The target is a cupin, a member of a protein family built around a small β-barrel, and the sequence here may be just one domain of it. The site is a patch of short helices and loops, with a few strand residues alongside. The binder is an antibody Fv.

Target sequence: MKAGTGQAEVRSFGKPDEVREFPNGKLELLQVGGTVIGRATFKPGWRWSTSIQPLVGTKSCEAPHFQYHVAGRIHVVMDDGKEFDCGPGDVSLLPEGHDAWVIGDEPAVVVDFQGMADYAKNNL

Starting Fv: VH: EVQLEESGPELVKPGASVKISCKASGYSITNSHMNWLRQKPGQGLEWIGWVFDTVTLYNEKFKDKATLTADTSSSIVYMHLSSLTSDDNAVYFCTRSDFRDPRDYWGEGTLLTVSS VL: DILMTQTPLSLPVSLGDQASISCRSSQSLLNVYGINPLEWYLQKPGQSPTLLIYKASKRISGVPDRFSGSGSGTDFTLKISRVEAEDLGVYYCFQLLNEQFTFGAGTKLEVK

Co-folded model of the target and the binder:
């Protein structure tokens, strides 16, 4: 708003502020501009219901996501039964209440702009 | 519609192994957590573990006792129990959890008796 | 392991009474989503358990509204506002946090 209230920042996922590991994947976190941005890498065989559900205990993922899909493909099933695939170049907005899994033999990579600051913590 | 049919009662000797089955009808088991629990006579419930397609998770107490498998083509899950003692006398339940259906479904239970 | 302690272990009531069952965990159950993965089950004599409440407070479809769950963190309560004969049996709490899921010991709800 006013002049001089912000500073230019450049951050790189090559030097993340935090790395969280979970079954079949990892999450790299950056703090930039007062926000937290995540890059998640999901290996083939990753599925929320098997890799994350045991850590958090809900029937489906309760984190909303706003994501850019960098690589690989992910299938999403919403609690109401809607399904779709996300692949490279796609931008997705997922409300809470979904399951998801990697399609095929290649890792999926997404950049998440919300909902991942606390993703997959298992020591809370 | 959804029904879980467990195998019948088992009477075995100490040191033996047993394989208990749970057949699902009315749905595919590839998209559900298929849990196993036990209940000793006059006692409460213990969670043993689940199988979800090819992935398993075990209660640490049971990881050397129980092995869970699924045959998705026949919609049957199995629990193999090894090195049985009288401490394993219990009713063993299978149950299904699915994120799109908040209700769970339970087998009728399988009575296991280990006697010398 | 998270220890789940239920009290009382036996709860004699007259039909029509309010009943209150406590479940306490040795660690907070509040997960990163702000949700408590705590469930309440009823096992009637000679039957398999049935799920009544999930996420500490959400009733399963078909469960009468006289059942209510509450609590967060380490301290949870199941209340039955007006006990009916079909409510008799053993109530269990169950937690699903951090890959090692555990039940409470149970509370037997029975007629005085």

All the structures and outcomes here are computed, so every verdict on binding is a prediction rather than a measurement. Antibody residues carry H: or L: for the heavy or light chain and are numbered sequentially along each, while target residues have no prefix. Each trial mutates the best design so far, the incumbent, and is compared with it.

Would you expect L:E99→L to destabilise the complex? Yes, it is predicted to be far less stable. The glutamate, in CDR-L3, lies against the target's P54 and L55 and makes a backbone-to-backbone hydrogen bond with P54. Leucine looks a natural partner for two nonpolar residues, yet the variant has no reliable pose. Its branched side chain may fit poorly here.

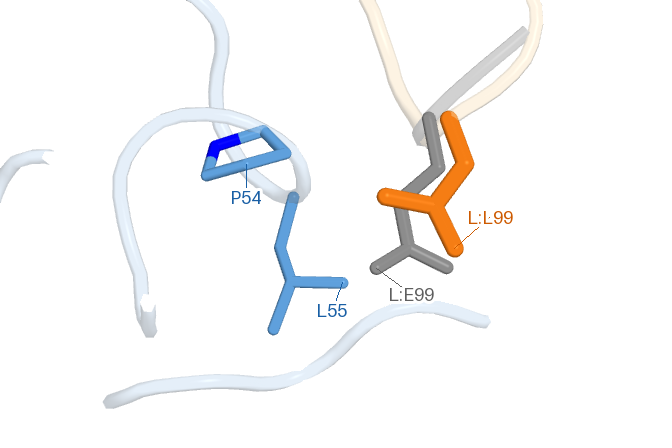
L:E99→L beside target P54 and L55, with the old side chain in gray, the new one in orange and the target's residues in blue. These views use one predicted model apiece and draw its polar contacts as dashes; the text goes by what most predictions agree on, which may be fewer bonds.

How does H:F52→Y stack up against the incumbent? Far behind it on predicted binding. The phenylalanine in CDR-H2 rests against R47, S49 and T50. Tyrosine adds only a hydroxyl, but the model can no longer place the antibody with confidence. Perhaps the ring's tip has no spare room, or no hydrogen-bond partner to offer.

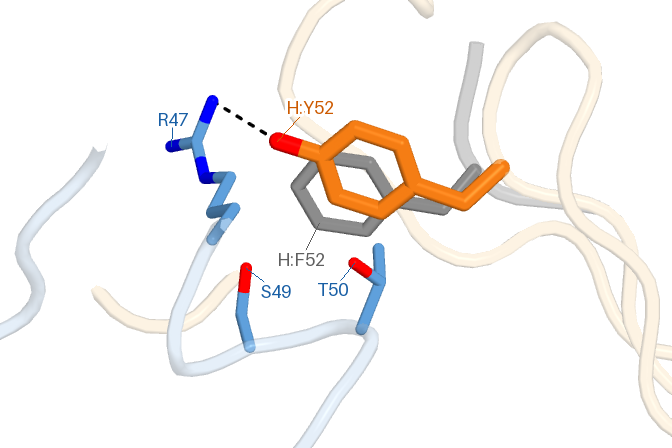
H:F52→Y with target R47, S49 and T50.

True or false: L:N31→R/L:E99→L makes a weaker binder. True, predicted binding is much weaker. L:N31, in CDR-L1, hydrogen-bonds to the backbone of V56, a short reach that a long arginine might struggle to copy. No dependable pose emerges, but the leucine had that effect alone, so we learn little about the arginine.

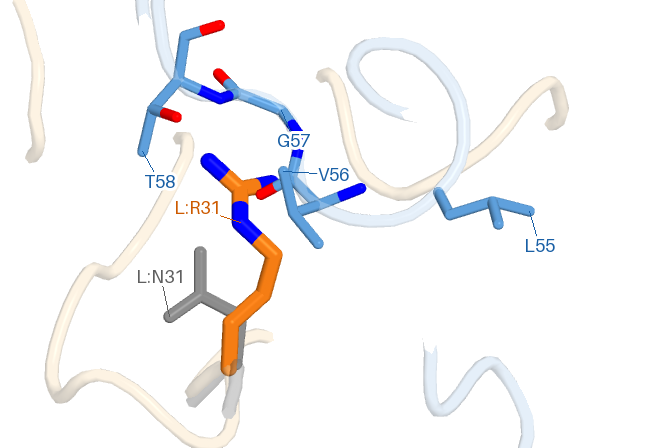
L:N31→R with target L55, V56, G57 and T58.

Is L:P37→Q likely to unsettle the complex? Yes, the computed loss of stability is large. This CDR-L1 proline sits against G57, where the lack of a side chain allows a close approach. With glutamine, the binding geometry becomes uncertain. Proline probably supplies both a compact surface and a stiffer loop, and a flexible polar residue offers neither.

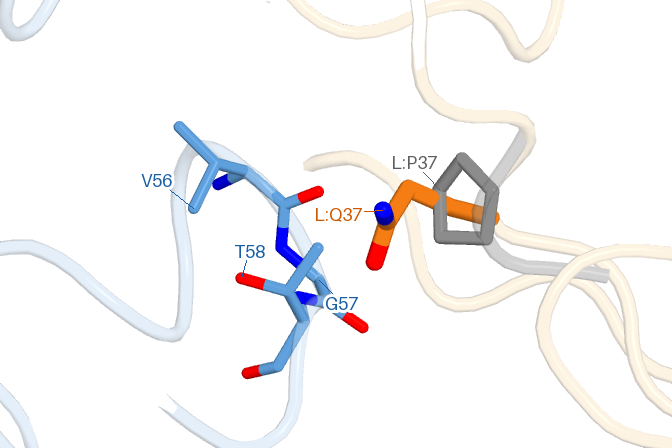
L:P37→Q near target V56, G57 and T58.

Where does H:L57→Y/L:Y33→N rank against the incumbent? Well behind, by prediction. H:L57 in CDR-H2 touches P54, while the ring of L:Y33 in CDR-L1 spreads across V56, E62 and A63. The variant enlarges the first residue, shrinks the second and yields no convincing pose. Crowding at P54 and lost aromatic surface are both plausible causes, and this trial cannot separate them.

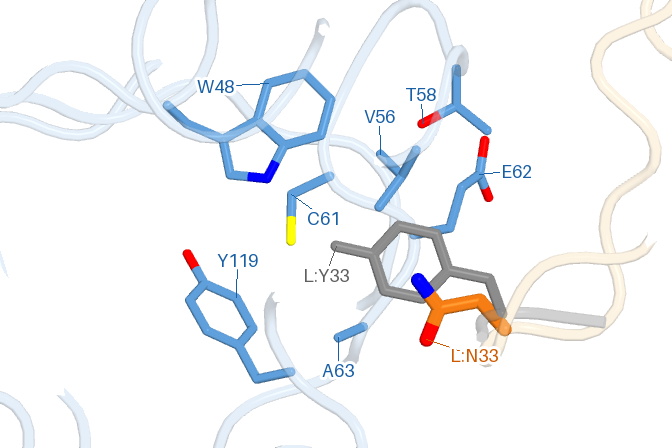
L:Y33→N among target W48, V56, T58, C61, E62, A63 and Y119.

True or false: H:F52→E/L:N31→D weakens binding. True, and the modelled drop is steep, with no trustworthy pose left. A glutamate could in principle pair with R47, but it gives up the ring that covers R47, S49 and T50. Aspartate keeps the shape of L:N31 but cannot donate a side-chain hydrogen bond, which may matter at the V56 backbone. Either mutation could be responsible.

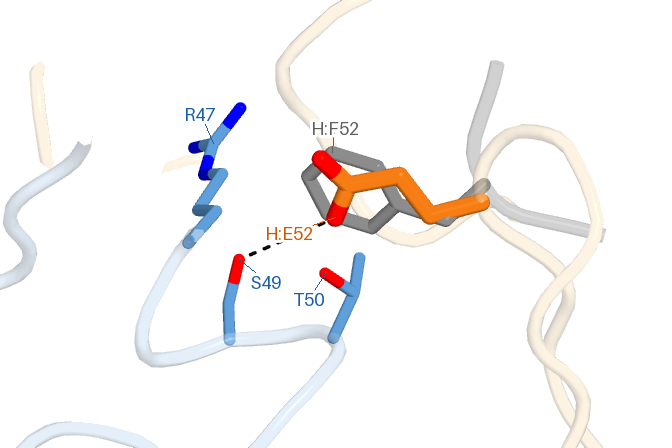
H:F52→E with target R47, S49 and T50.

Would you expect L:V32→R/L:I35→R to make the complex less stable? Yes, much less, according to the prediction. Both sit in CDR-L1, with L:V32 against D118 and K121 and L:I35 against T58 and E62. The nearby acids make arginine look attractive, but the model finds no settled arrangement. Two long, charged side chains may be too much for spaces filled by compact nonpolar ones.

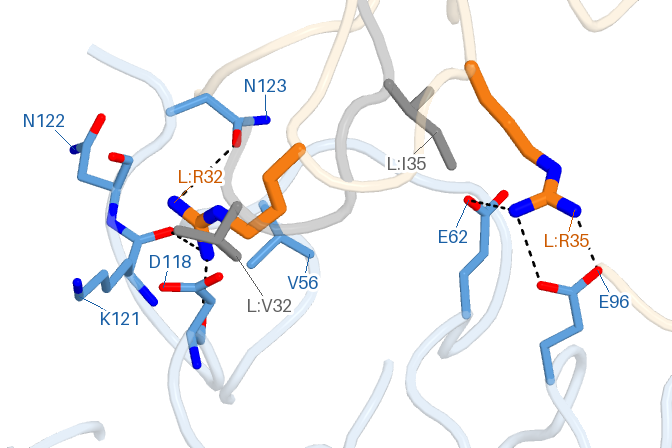
L:V32→R/L:I35→R with target V56, E62, E96, D118, K121, N122 and N123.

How does L:E99→M compare with the incumbent? It comes out ahead on predicted binding and becomes the new incumbent. Methionine keeps the backbone hydrogen bond to P54 and the packing on P54 and L55, so the gain probably comes from removing a charge beside a nonpolar surface. Leucine removed that charge too, which suggests shape matters as well: glutamate and methionine are both flexible and unbranched through the middle of the side chain.

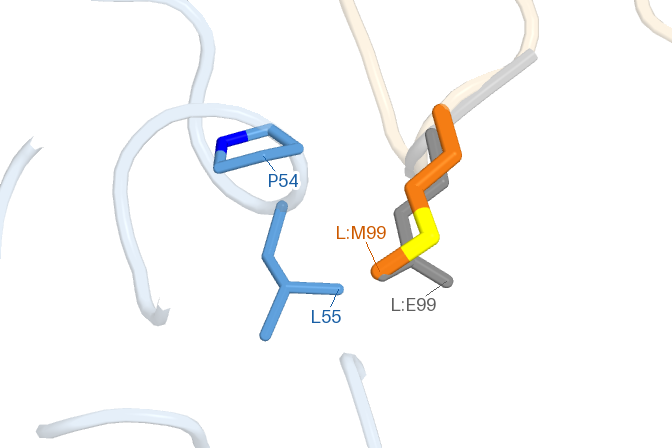
L:E99→M beside target P54 and L55.

True or false: H:D98→S loosens the antibody's hold. False, it is predicted to bind more strongly, and the serine carries forward with L:M99. This CDR-H3 position only grazes K59, before and after, so the contacts do not explain the gain. A small neutral residue may suit the loop's own conformation better.

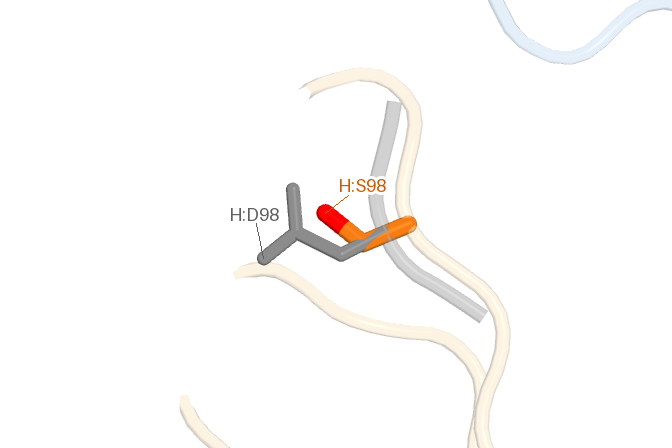
H:D98→S, with no target residue close enough to be drawn.

Should H:S98→L/L:Y33→L destabilise the complex? Yes, severely in the model, which produces no credible pose. H:S98 hardly reaches K59, but in the incumbent L:Y33 hydrogen-bonds to W48 and packs against W48, V56, C61, E62 and A63. Leucine has neither the hydroxyl nor the broad ring for that job. The tyrosine is the natural suspect, although extra bulk in CDR-H3 could also be at fault.

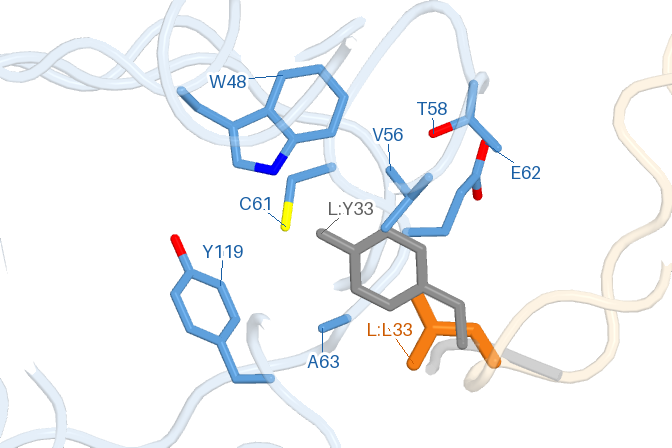
L:Y33→L among target W48, V56, T58, C61, E62, A63 and Y119.

How does H:F52→W/H:L57→Y measure up? It trails the incumbent by a wide predicted margin. Both CDR-H2 side chains grow, one against R47, S49 and T50 and the other against P54, and the antibody's placement becomes unreliable. Overcrowding would fit the earlier result with tyrosine at H:52, though neither of these mutations has been tested alone.

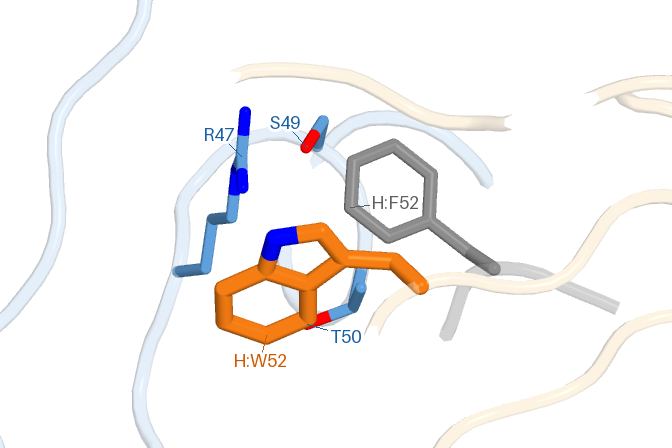
H:F52→W with target R47, S49 and T50.

True or false: H:H33→K makes the antibody a weaker binder. True, it is computed to be far weaker. The CDR-H1 histidine hydrogen-bonds to the S49 backbone and packs on S49 and Q53. Lysine keeps that bond and adds one to Q53, but loses the packing. Elsewhere, H:N31 loses its hydrogen bond to R47, H:W50 comes off P54 and H:F52 comes off S49. The flat ring seems to help seat its neighbours, and an extra hydrogen bond does not make up for it.

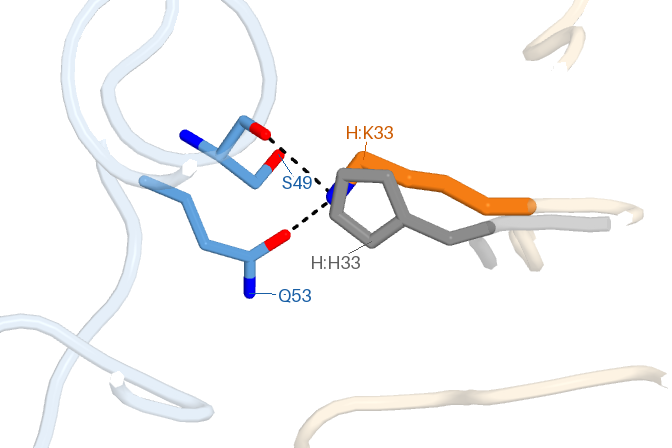
H:H33→K with target S49 and Q53.

Would you expect L:L30→I/L:K55→N to cost the complex stability? No, it is likely stabilised, and both mutations join the incumbent. In CDR-L1, L:L30 has no consistent target contact, and isoleucine just brushes N122. In CDR-L2, L:K55 gives up a salt bridge with E62 for an asparagine that scarcely reaches T58. These contacts do not account for the gain, and neither mutation can take the credit alone, but the salt bridge appears dispensable.

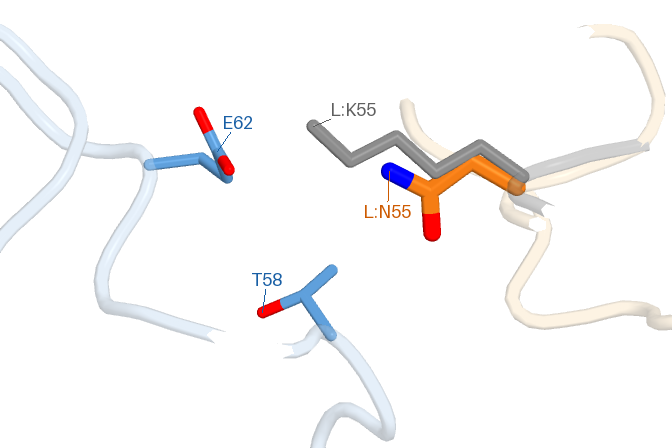
L:K55→N with target T58 and E62.

How does H:R100→K fare against the incumbent? Roughly level on predicted binding, so the arginine stays. From CDR-H3 it skims the stretch from V77 to G81, while lysine lightly touches V77 and E83. Both are long and positive, and such a glancing contact probably has little reason to prefer either.

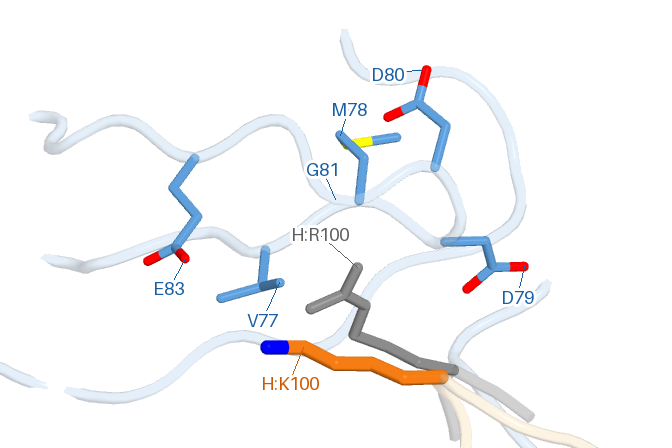
H:R100→K near target V77, M78, D79, D80, G81 and E83.

The best design overall carries H:D98→S/L:L30→I/L:K55→N/L:E99→M. It is predicted to bind far better than the starting Fv, with a confidently modelled interface.

Final Fv: VH: EVQLEESGPELVKPGASVKISCKASGYSITNSHMNWLRQKPGQGLEWIGWVFDTVTLYNEKFKDKATLTADTSSSIVYMHLSSLTSDDNAVYFCTRSSFRDPRDYWGEGTLLTVSS VL: DILMTQTPLSLPVSLGDQASISCRSSQSLINVYGINPLEWYLQKPGQSPTLLIYNASKRISGVPDRFSGSGSGTDFTLKISRVEAEDLGVYYCFQLLNMQFTFGAGTKLEVK

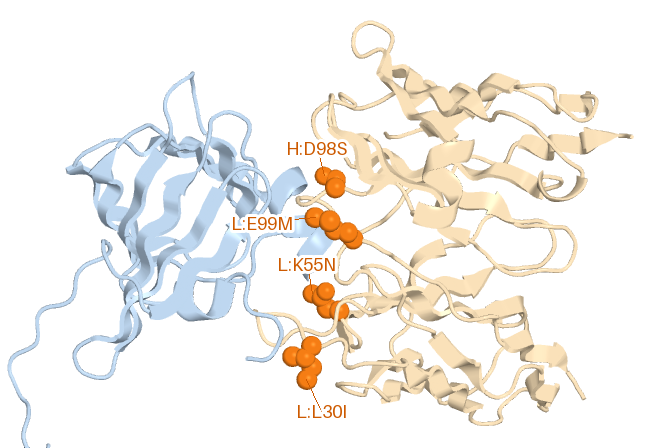
The whole final complex, with the target in pale blue, the binder in pale orange and the side chains that differ from the start as orange spheres.

The predictions favor a binder that closely covers the target from R47 to A63. P54 is the hub, surrounded by H:W50, H:L57, L:M99 and L:F101 and held by backbone hydrogen bonds from L:N98 and L:M99. At L:99, the preferred side chain is a flexible, uncharged methionine, which in the final model also reaches P23. Around S49, the preference is for flat rings of the existing size, histidine at H:33 and phenylalanine at H:52.

In CDR-L1, they favor proline at L:37, against V56 and G57. They also support keeping L:N31 on the V56 backbone, L:Y33 hydrogen-bonded to W48, and compact nonpolar residues at L:32 and L:35, though these were only changed in pairs. K59 is held by a salt bridge from L:E39, a backbone hydrogen bond from H:P102 and packing from L:Y54, while H:F99 covers S60, V77 and D99; none of these binder residues was varied.

The predicted room for change lies mostly at the rim, where serine beats aspartate at H:98, isoleucine at L:30 and asparagine at L:55 work well together, and H:100 accepts arginine or lysine. The things to avoid are leucine at L:99, larger rings in CDR-H2, and trading a snug packing contact for a charged residue just because a partner lies nearby.